Target, ribose-5-phosphate isomerase from Oceanirhabdus (possibly a single domain of it): MKLNYENVINTICHMKNIEREKLEEILKDRELKYLSLLILKKYNCLELEKIKGDFKINTKRTLKYNENKAEEKFLVNYNFREKYFHMDQEIIKKD

Starting binder, a nanobody of 123 residues: QVQLVESGGGLAQAGGSLRLSCAASGRIEEIYAMAWFRQPPGKEREFVAAGRWSDDQTYYADSVKGRFTISRDNAKNTVYLQMNSLKPEDTAVYYCAAVDIHLMTRSSDGFYWGQGTQVTVSS

Predicted complex (target, then binder):
Amino acid sequence: MKLNYENVINTICHMKNIEREKLEEILKDRELKYLSLLILKKYNCLELEKIKGDFKINTKRTLKYNENKAEEKFLVNYNFREKYFHMDQEIIKKD
Amino acid sequence: QVQLVESGGGLAQAGGSLRLSCAASGRIEEIYAMAWFRQPPGKEREFVAAGRWSDDQTYYADSVKGRFTISRDNAKNTVYLQMNSLKPEDTAVYYCAAVDIHLMTRSSDGFYWGQGTQVTVSS
Repeated sequence: MKLNYENVINTICHMKNIEREKLEEILKDRELKYLSLLILKKYNCLELEKIKGDFKINTKRTLKYNENKAEEKFLVNYNFREKYFHMDQEIIKKD
Repeated sequence: QVQLVESGGGLAQAGGSLRLSCAASGRIEEIYAMAWFRQPPGKEREFVAAGRWSDDQTYYADSVKGRFTISRDNAKNTVYLQMNSLKPEDTAVYYCAAVDIHLMTRSSDGFYWGQGTQVTVSS
């Protein structure tokens, strides 16, 4: 029942048909970065020390800024919400 | 687990104002955000405004920015939508929505919805 950071990240990589080593490049896509941050937050895996390397987010202030932007997009944008729920369904399947 | 009841809808003239209310009950301590959506006649439901429960961060659709204001009364667990400078195109059923802090639960669209309240703006 408990998911960890790497479980979530590996599922995201699988969904995008990429190898783990390409994650940093793919996360330059703002939409995917925001989706990933929200999923990690849902599963209580949003820890600064783990995300620094992959997300290039180095401070709690910058993390909070990105969380706020991701949350805004979830509240405002229907298509973003649909993608979030699809990603969450894939996480649940791999669990 | 969260019940939402909208009120305050009705008929207004163009240029007028209305104030919508949404009272939340149930597991309100777990509400992450409250939002207003609307469904104009013959159109899909669209976002209007949202406010985060933890702070005063607010968001508005471009079509209502500067005219509508979302606010809340924590003592009454109530969110308001003040609608000023109303236009006929604001005519819609307005829905209150809530998102809990465990977020985006496995409900169909991630929100708890109220029943809706009709707003009609005549020219």

The site is mostly helical. At the start, binder Y32 and R52 make polar contacts with target E71, binder F47, A50 and Y59 rest on target L75, and the binder's CDR3 loop reaches target F74, R81, Y84 and F85. Numbering is sequential along each chain, and every substitution is in the binder. All structures and outcomes here are computed, and none has been measured in a laboratory.

## Variant 1: position 99

Q: V99 in CDR3 only grazes target F74 and L75. What does V99W do?

A: Predicted binding is about the same, so the starting design remains the running best. The variant has no reliable pose, leaving the tryptophan's contacts unknown.

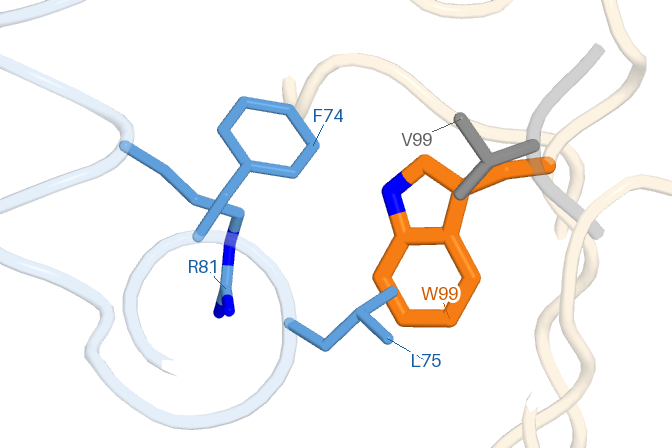
V99W near target F74, L75 and R81, with the old side chain gray, the new one orange and target residues blue. Each close-up shows one of several predicted models, with close polar atoms joined by dashes; the text counts only contacts that most of the models share.

## Variant 2: positions 102 and 103

Q: In CDR3, H102 brushes target K42 and L103 brushes target Y84. How does H102Y+L103S fare?

A: The pair is predicted to strengthen binding and becomes the running best. Y102 packs against target L38, K41, K42 and E71 and hydrogen-bonds to E71, while S103 just reaches K42. The pose shifts, bringing binder V99 onto target F74 and L75, and binder I101 onto F74. Tyrosine's ring and hydroxyl plausibly suit this partly greasy, partly charged patch, though the two substitutions cannot be separated.

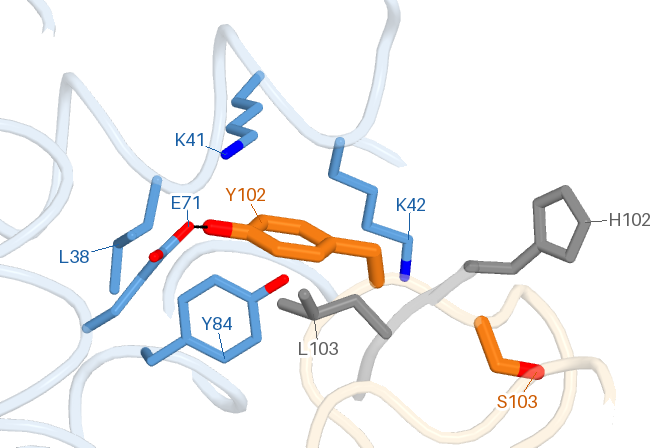
H102Y+L103S with target L38, K41, K42, E71 and Y84.

## Variant 3: position 101

Q: I101 in CDR3 lies against target E71, F74 and Y84, and its backbone hydrogen-bonds to Y84. Does I101L matter?

A: It leaves predicted binding essentially unchanged and is not kept. Leucine, similar in size and hydrophobicity, makes the same contacts.

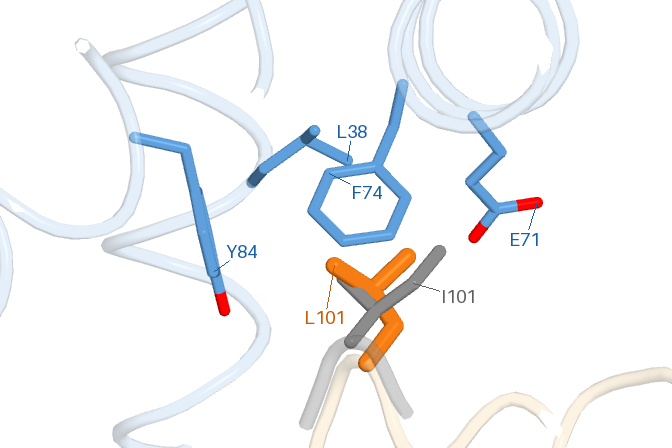
I101L with target L38, E71, F74 and Y84.

## Variant 4: position 109

Q: D109 in CDR3 makes glancing contact with target R81 and F85. What follows from D109P?

A: Proline is predicted to strengthen binding, giving a new running best. It only skims target F85, so contacts do not explain the gain. Its restricted backbone may help hold the loop in a suitable shape.

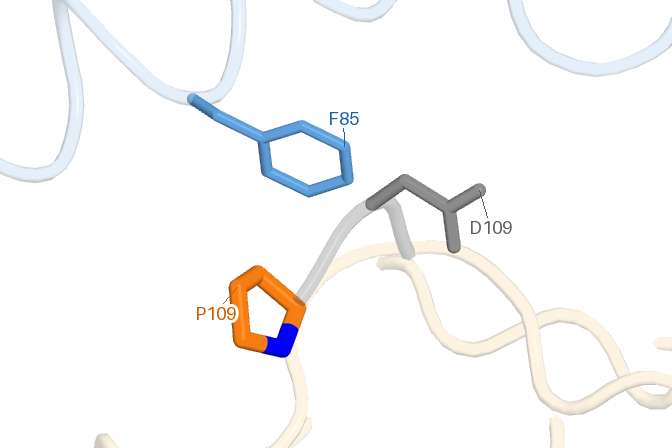
D109P near target F85, with the old binder laid onto the new pose.

## Variant 5: position 110

Q: The neighboring G110 lightly touches target F85. What about G110P?

A: This substitution is predicted to weaken binding and is dropped. P110 does pack on target F74, but a second consecutive proline may constrain this version of the loop unfavorably.

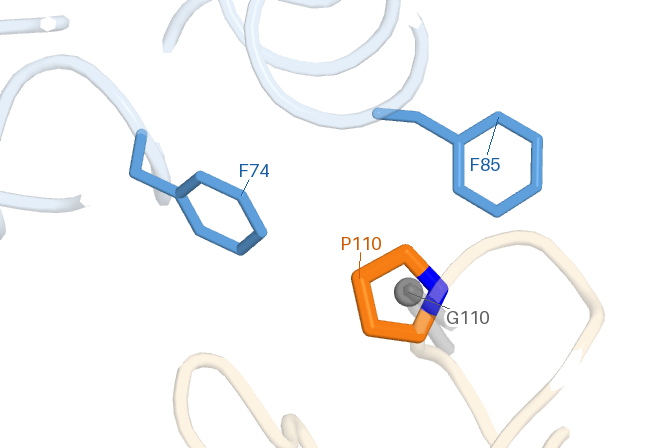
G110P with target F74 and F85.

## Variant 6: positions 33 and 104

Q: A33 in CDR1 hardly reaches target L75, and M104 in CDR3 now rests on target K42 and Y43. What does A33I+M104R do?

A: Together they are predicted to strengthen binding greatly, and the variant becomes the running best. I33 packs on target L75, and R104 hydrogen-bonds to the backbone of target K42. Binder Y32 gains a hydrogen bond to target K41, and binder Q57 packs on and hydrogen-bonds to target N68, although binder V99 leaves F74. Fuller hydrophobic packing and the new hydrogen bonds could both contribute, and neither substitution is tested alone.

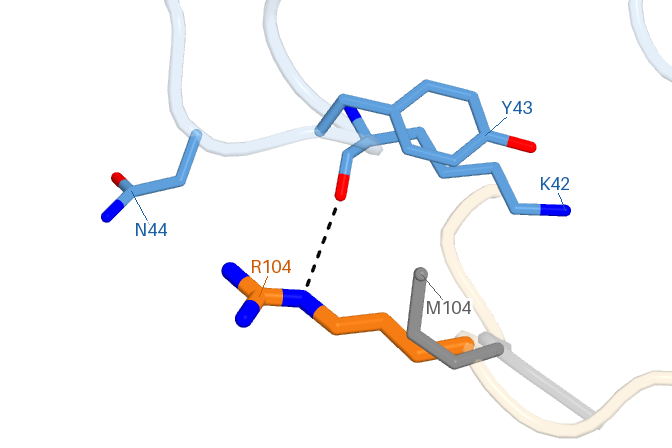
M104R with target K42, Y43 and N44.

## Variant 7: positions 101 and 110

Q: I101 still contacts target E71, F74 and Y84, while G110 now has no stable target contact. How does I101L+G110P compare?

A: The prediction is about level with the running best, which stays. L101 trades target E71 for L38, P110 meets target F85, and binder V99 loses target L75. These gains and losses may offset one another.

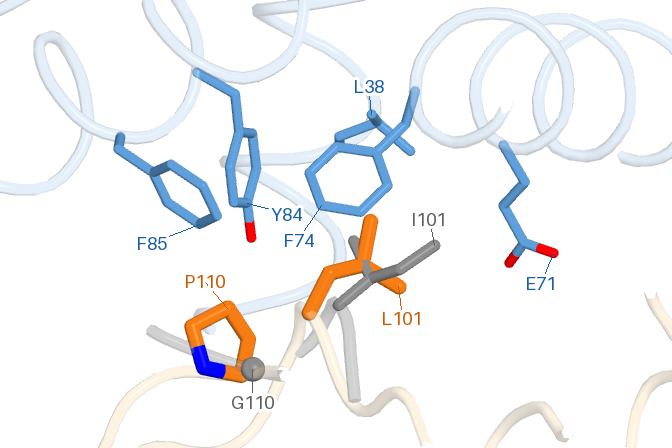
I101L+G110P with target L38, E71, F74, Y84 and F85.

## Variant 8: position 110

Q: With G110 making no lasting contact in the running best, what does G110P do alone?

A: Predicted binding hardly moves, and glycine stays. P110 packs on target F85 here, whereas in variant 5 it met F74. The cost of this proline appears to depend on the surrounding design.

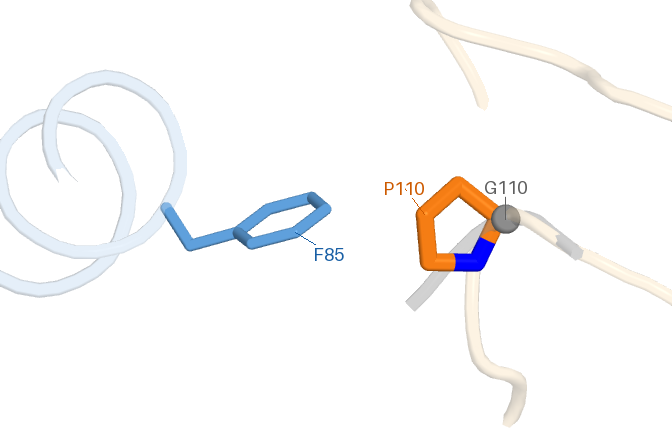
G110P beside target F85.

## Variant 9: position 101

Q: What does I101L do alone in this background, where I101 packs on target E71, F74 and Y84?

A: No real change in binding is predicted, so isoleucine stays. Leucine exchanges target E71 for L38, and binder V99 loses target L75. The packing on F74 and Y84 and the backbone hydrogen bond survive, which may be what counts.

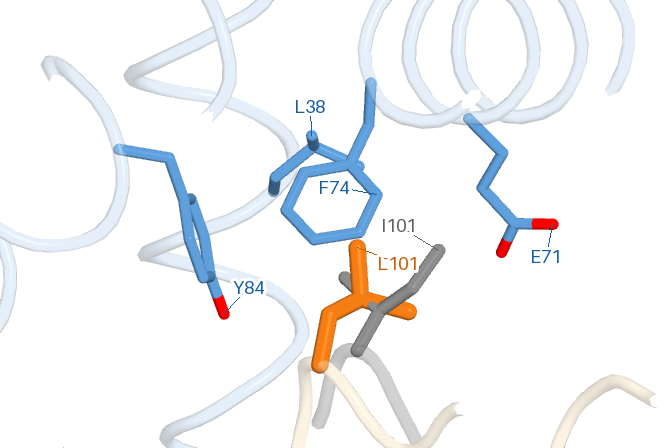
I101L among target L38, E71, F74 and Y84.

## Variant 10: positions 101 and 111

Q: In CDR3, F111 lies on target F74 and R81, and I101 on target E71, F74 and Y84. What comes of I101L+F111I?

A: The pair is predicted to bind about as well as the running best and is not adopted. I111 keeps F74 but loses R81, and L101 loses E71. Binder V99 moves from target L75 to F74, and binder Y59 stops packing on E71. An aromatic ring at 111 seems dispensable, at least alongside L101.

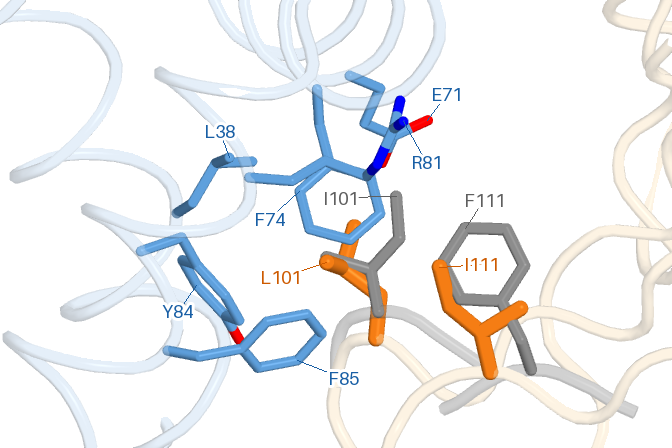
I101L+F111I with target L38, E71, F74, R81, Y84 and F85.

## Variant 11: positions 28 and 101

Q: I28 in CDR1 has no consistent target contact, while I101 sits against target E71, F74 and Y84. Does I28T+I101L make a difference?

A: Binding is predicted to stay much the same, and neither substitution is kept. T28 also makes no stable contact, and the changes around L101 repeat those of variant 9. Position 28 probably lies outside the interface.

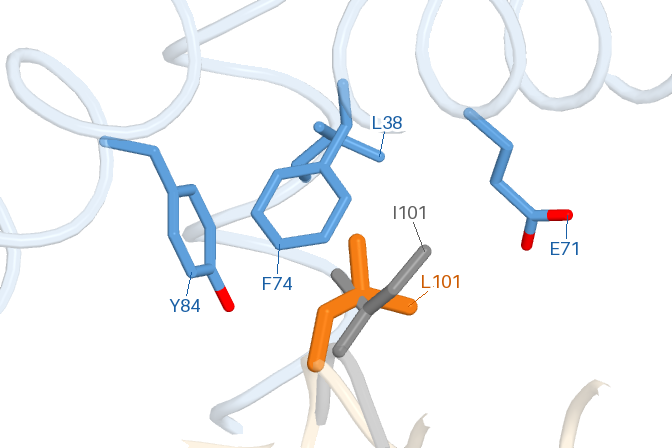
I101L with target L38, E71, F74 and Y84.

## Variant 12: position 59

Q: Y59 in CDR2 packs on target N68, E71, E72 and L75 and hydrogen-bonds to E71. What does Y59R do?

A: Arginine is predicted to weaken binding sharply and is rejected. It forms a salt bridge with target E71 but loses the tyrosine's packing. Binder Q57 also lets go of target N68, while binder V99 regains F74. The charge pair apparently cannot replace a ring lying across the helix.

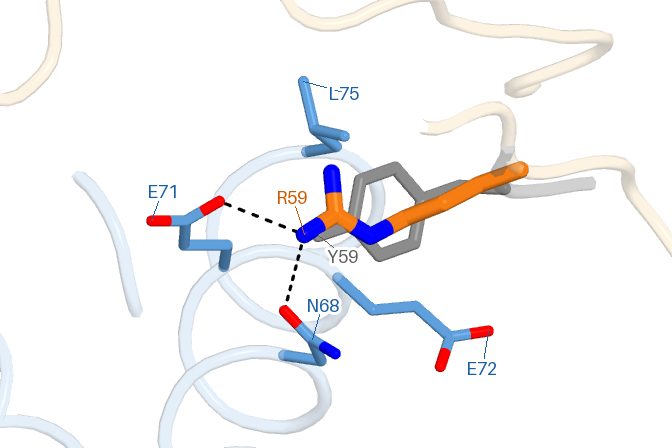
Y59R with target N68, E71, E72 and L75.

## Variant 13: position 102

Q: Y102 packs on target L38, K41, K42 and E71, with a hydrogen bond to E71. How does Y102R fare?

A: The change is predicted to weaken binding, so tyrosine stays. R102 scarcely reaches target K42, while binder V99 loses target L75 and binder I101 loses E71. Losing the ring and its hydrogen bond is the likely cost, and the nearby lysines may disfavor a positive charge.

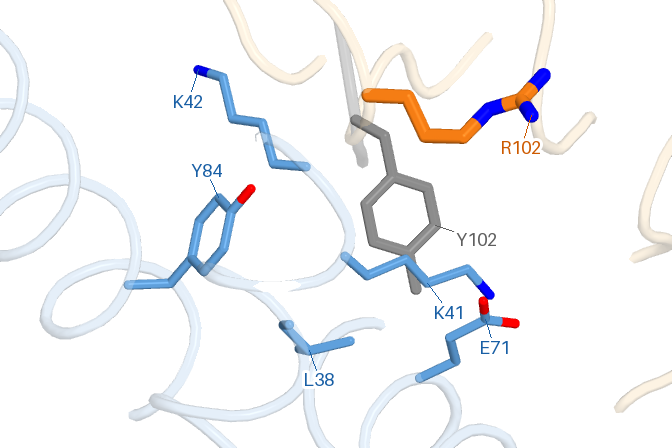
Y102R with target L38, K41, K42, E71 and Y84.

## Variant 14: position 59

Q: Y59 spans target N68, E71, E72 and L75. What is the effect of Y59L?

A: Leucine is predicted to weaken binding greatly and is discarded. It packs only on target E72, the hydrogen bond to E71 is gone, and binder Q57 again loses target N68. Hydrophobicity alone seems insufficient without tyrosine's reach and hydroxyl.

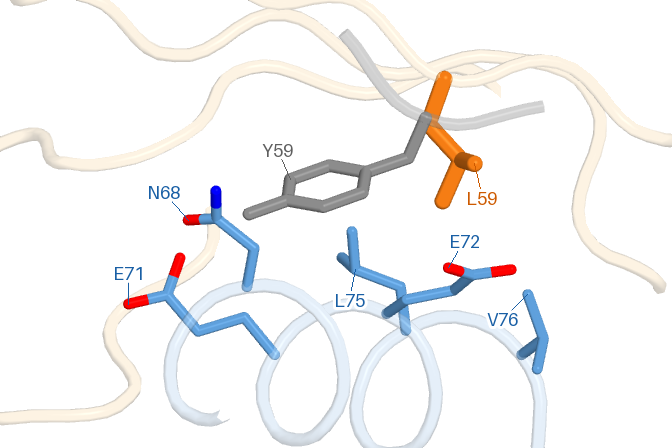
Y59L with target N68, E71, E72, L75 and V76.

## Variant 15: position 102

Q: Y102 sets its ring against target L38, K41 and K42 and hydrogen-bonds to target E71. What happens with Y102W?

A: Tryptophan is predicted to weaken binding, and the running best stands. It packs on the same residues but makes no hydrogen bond to E71. Binder I101 loses its packing on target E71 and Y84, binder V99 loses L75, and binder R52 comes near the like-charged target K41. The missing bond and the extra bulk may both be responsible.

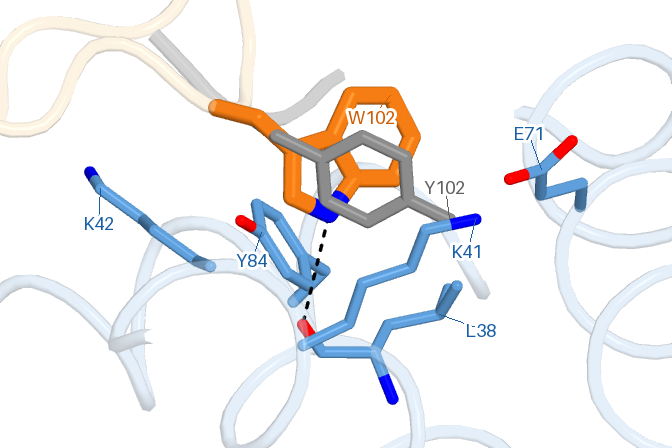
Y102W with target L38, K41, K42, E71 and Y84.

## Variant 16: position 52

Q: R52 in CDR2 forms a salt bridge with target E71 and hydrogen-bonds to target N68, but lies near the positive target K64. What does R52Y do?

A: It is predicted to weaken binding, so arginine is retained. Y52 packs on and hydrogen-bonds to E71, and binder Y59 trades packing on N68 for a hydrogen bond to its backbone. However, the salt bridge is lost, along with the hydrogen bonds from binder positions 52 and 57 to N68. These losses probably outweigh any relief from repulsion by K64.

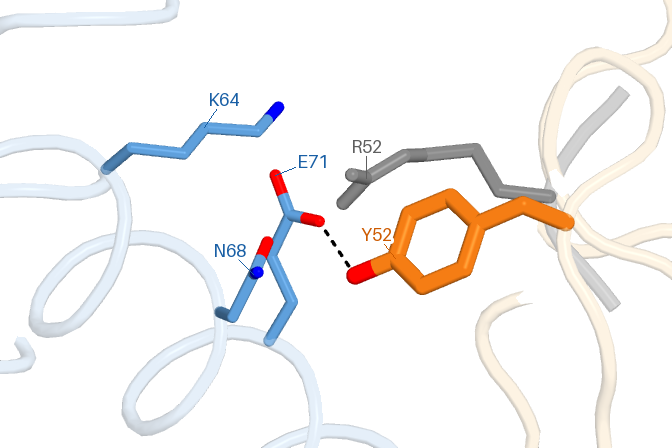
R52Y with target K64, N68 and E71.

## Variant 17: positions 59 and 102

Q: Both tyrosines hydrogen-bond to target E71, with Y59 also covering target N68, E72 and L75, and Y102 covering target L38, K41 and K42. How does Y59F+Y102E fare?

A: The pair is predicted to weaken binding severely and is not kept. F59 still packs on N68, E72 and L75 but loses E71, and E102 only brushes K42. Losing both hydrogen bonds and the ring at 102 is the likely cause, though each substitution's share is unknown.

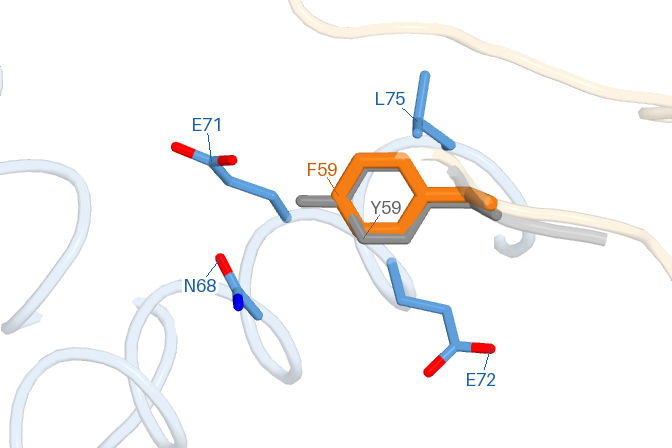
Y59F with target N68, E71, E72 and L75.

## What the target wants

The overall best is variant 6, which carries A33I+H102Y+L103S+M104R+D109P. It has a confidently modelled interface and is predicted to bind far more strongly than the start.

Its sequence: QVQLVESGGGLAQAGGSLRLSCAASGRIEEIYIMAWFRQPPGKEREFVAAGRWSDDQTYYADSVKGRFTISRDNAKNTVYLQMNSLKPEDTAVYYCAAVDIYSRTRSSPGFYWGQGTQVTVSS

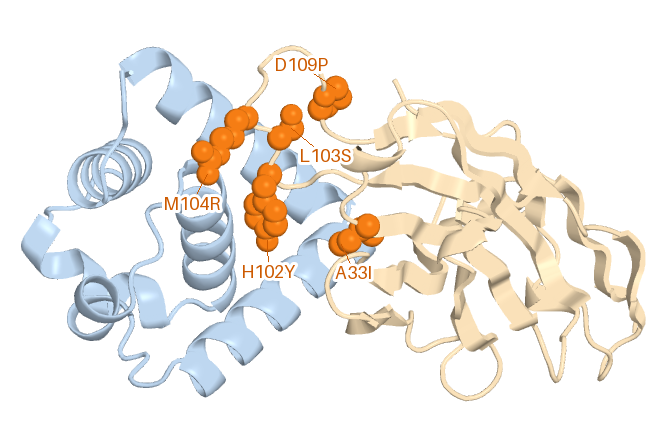
The final complex, with the target pale blue, the binder pale orange and the side chains that differ from the start shown as orange spheres.

The predictions favor a binder that surrounds target E71 with polar partners: a salt bridge from R52 and hydrogen bonds from Y32, Y59 and Y102. Tyrosine is preferred at 59 and 102, apparently because it combines broad packing with a well-placed hydroxyl.

The target's L75, F74 and Y84 suit hydrophobic side chains, supplied by binder I33, F47, V99, I101 and F111. Leucine is tolerated at 101, as is isoleucine at 111 alongside it. At the edges, binder Q57 hydrogen-bonds to target N68, and binder S103 and R104 to target K42, though their individual value is untested. Proline is favored at 109, perhaps for loop shape.

The predictions argue against arginine or leucine at 59, arginine or tryptophan at 102, tyrosine at 52, and the combination Y59F+Y102E. Proline at 110 is neutral at best.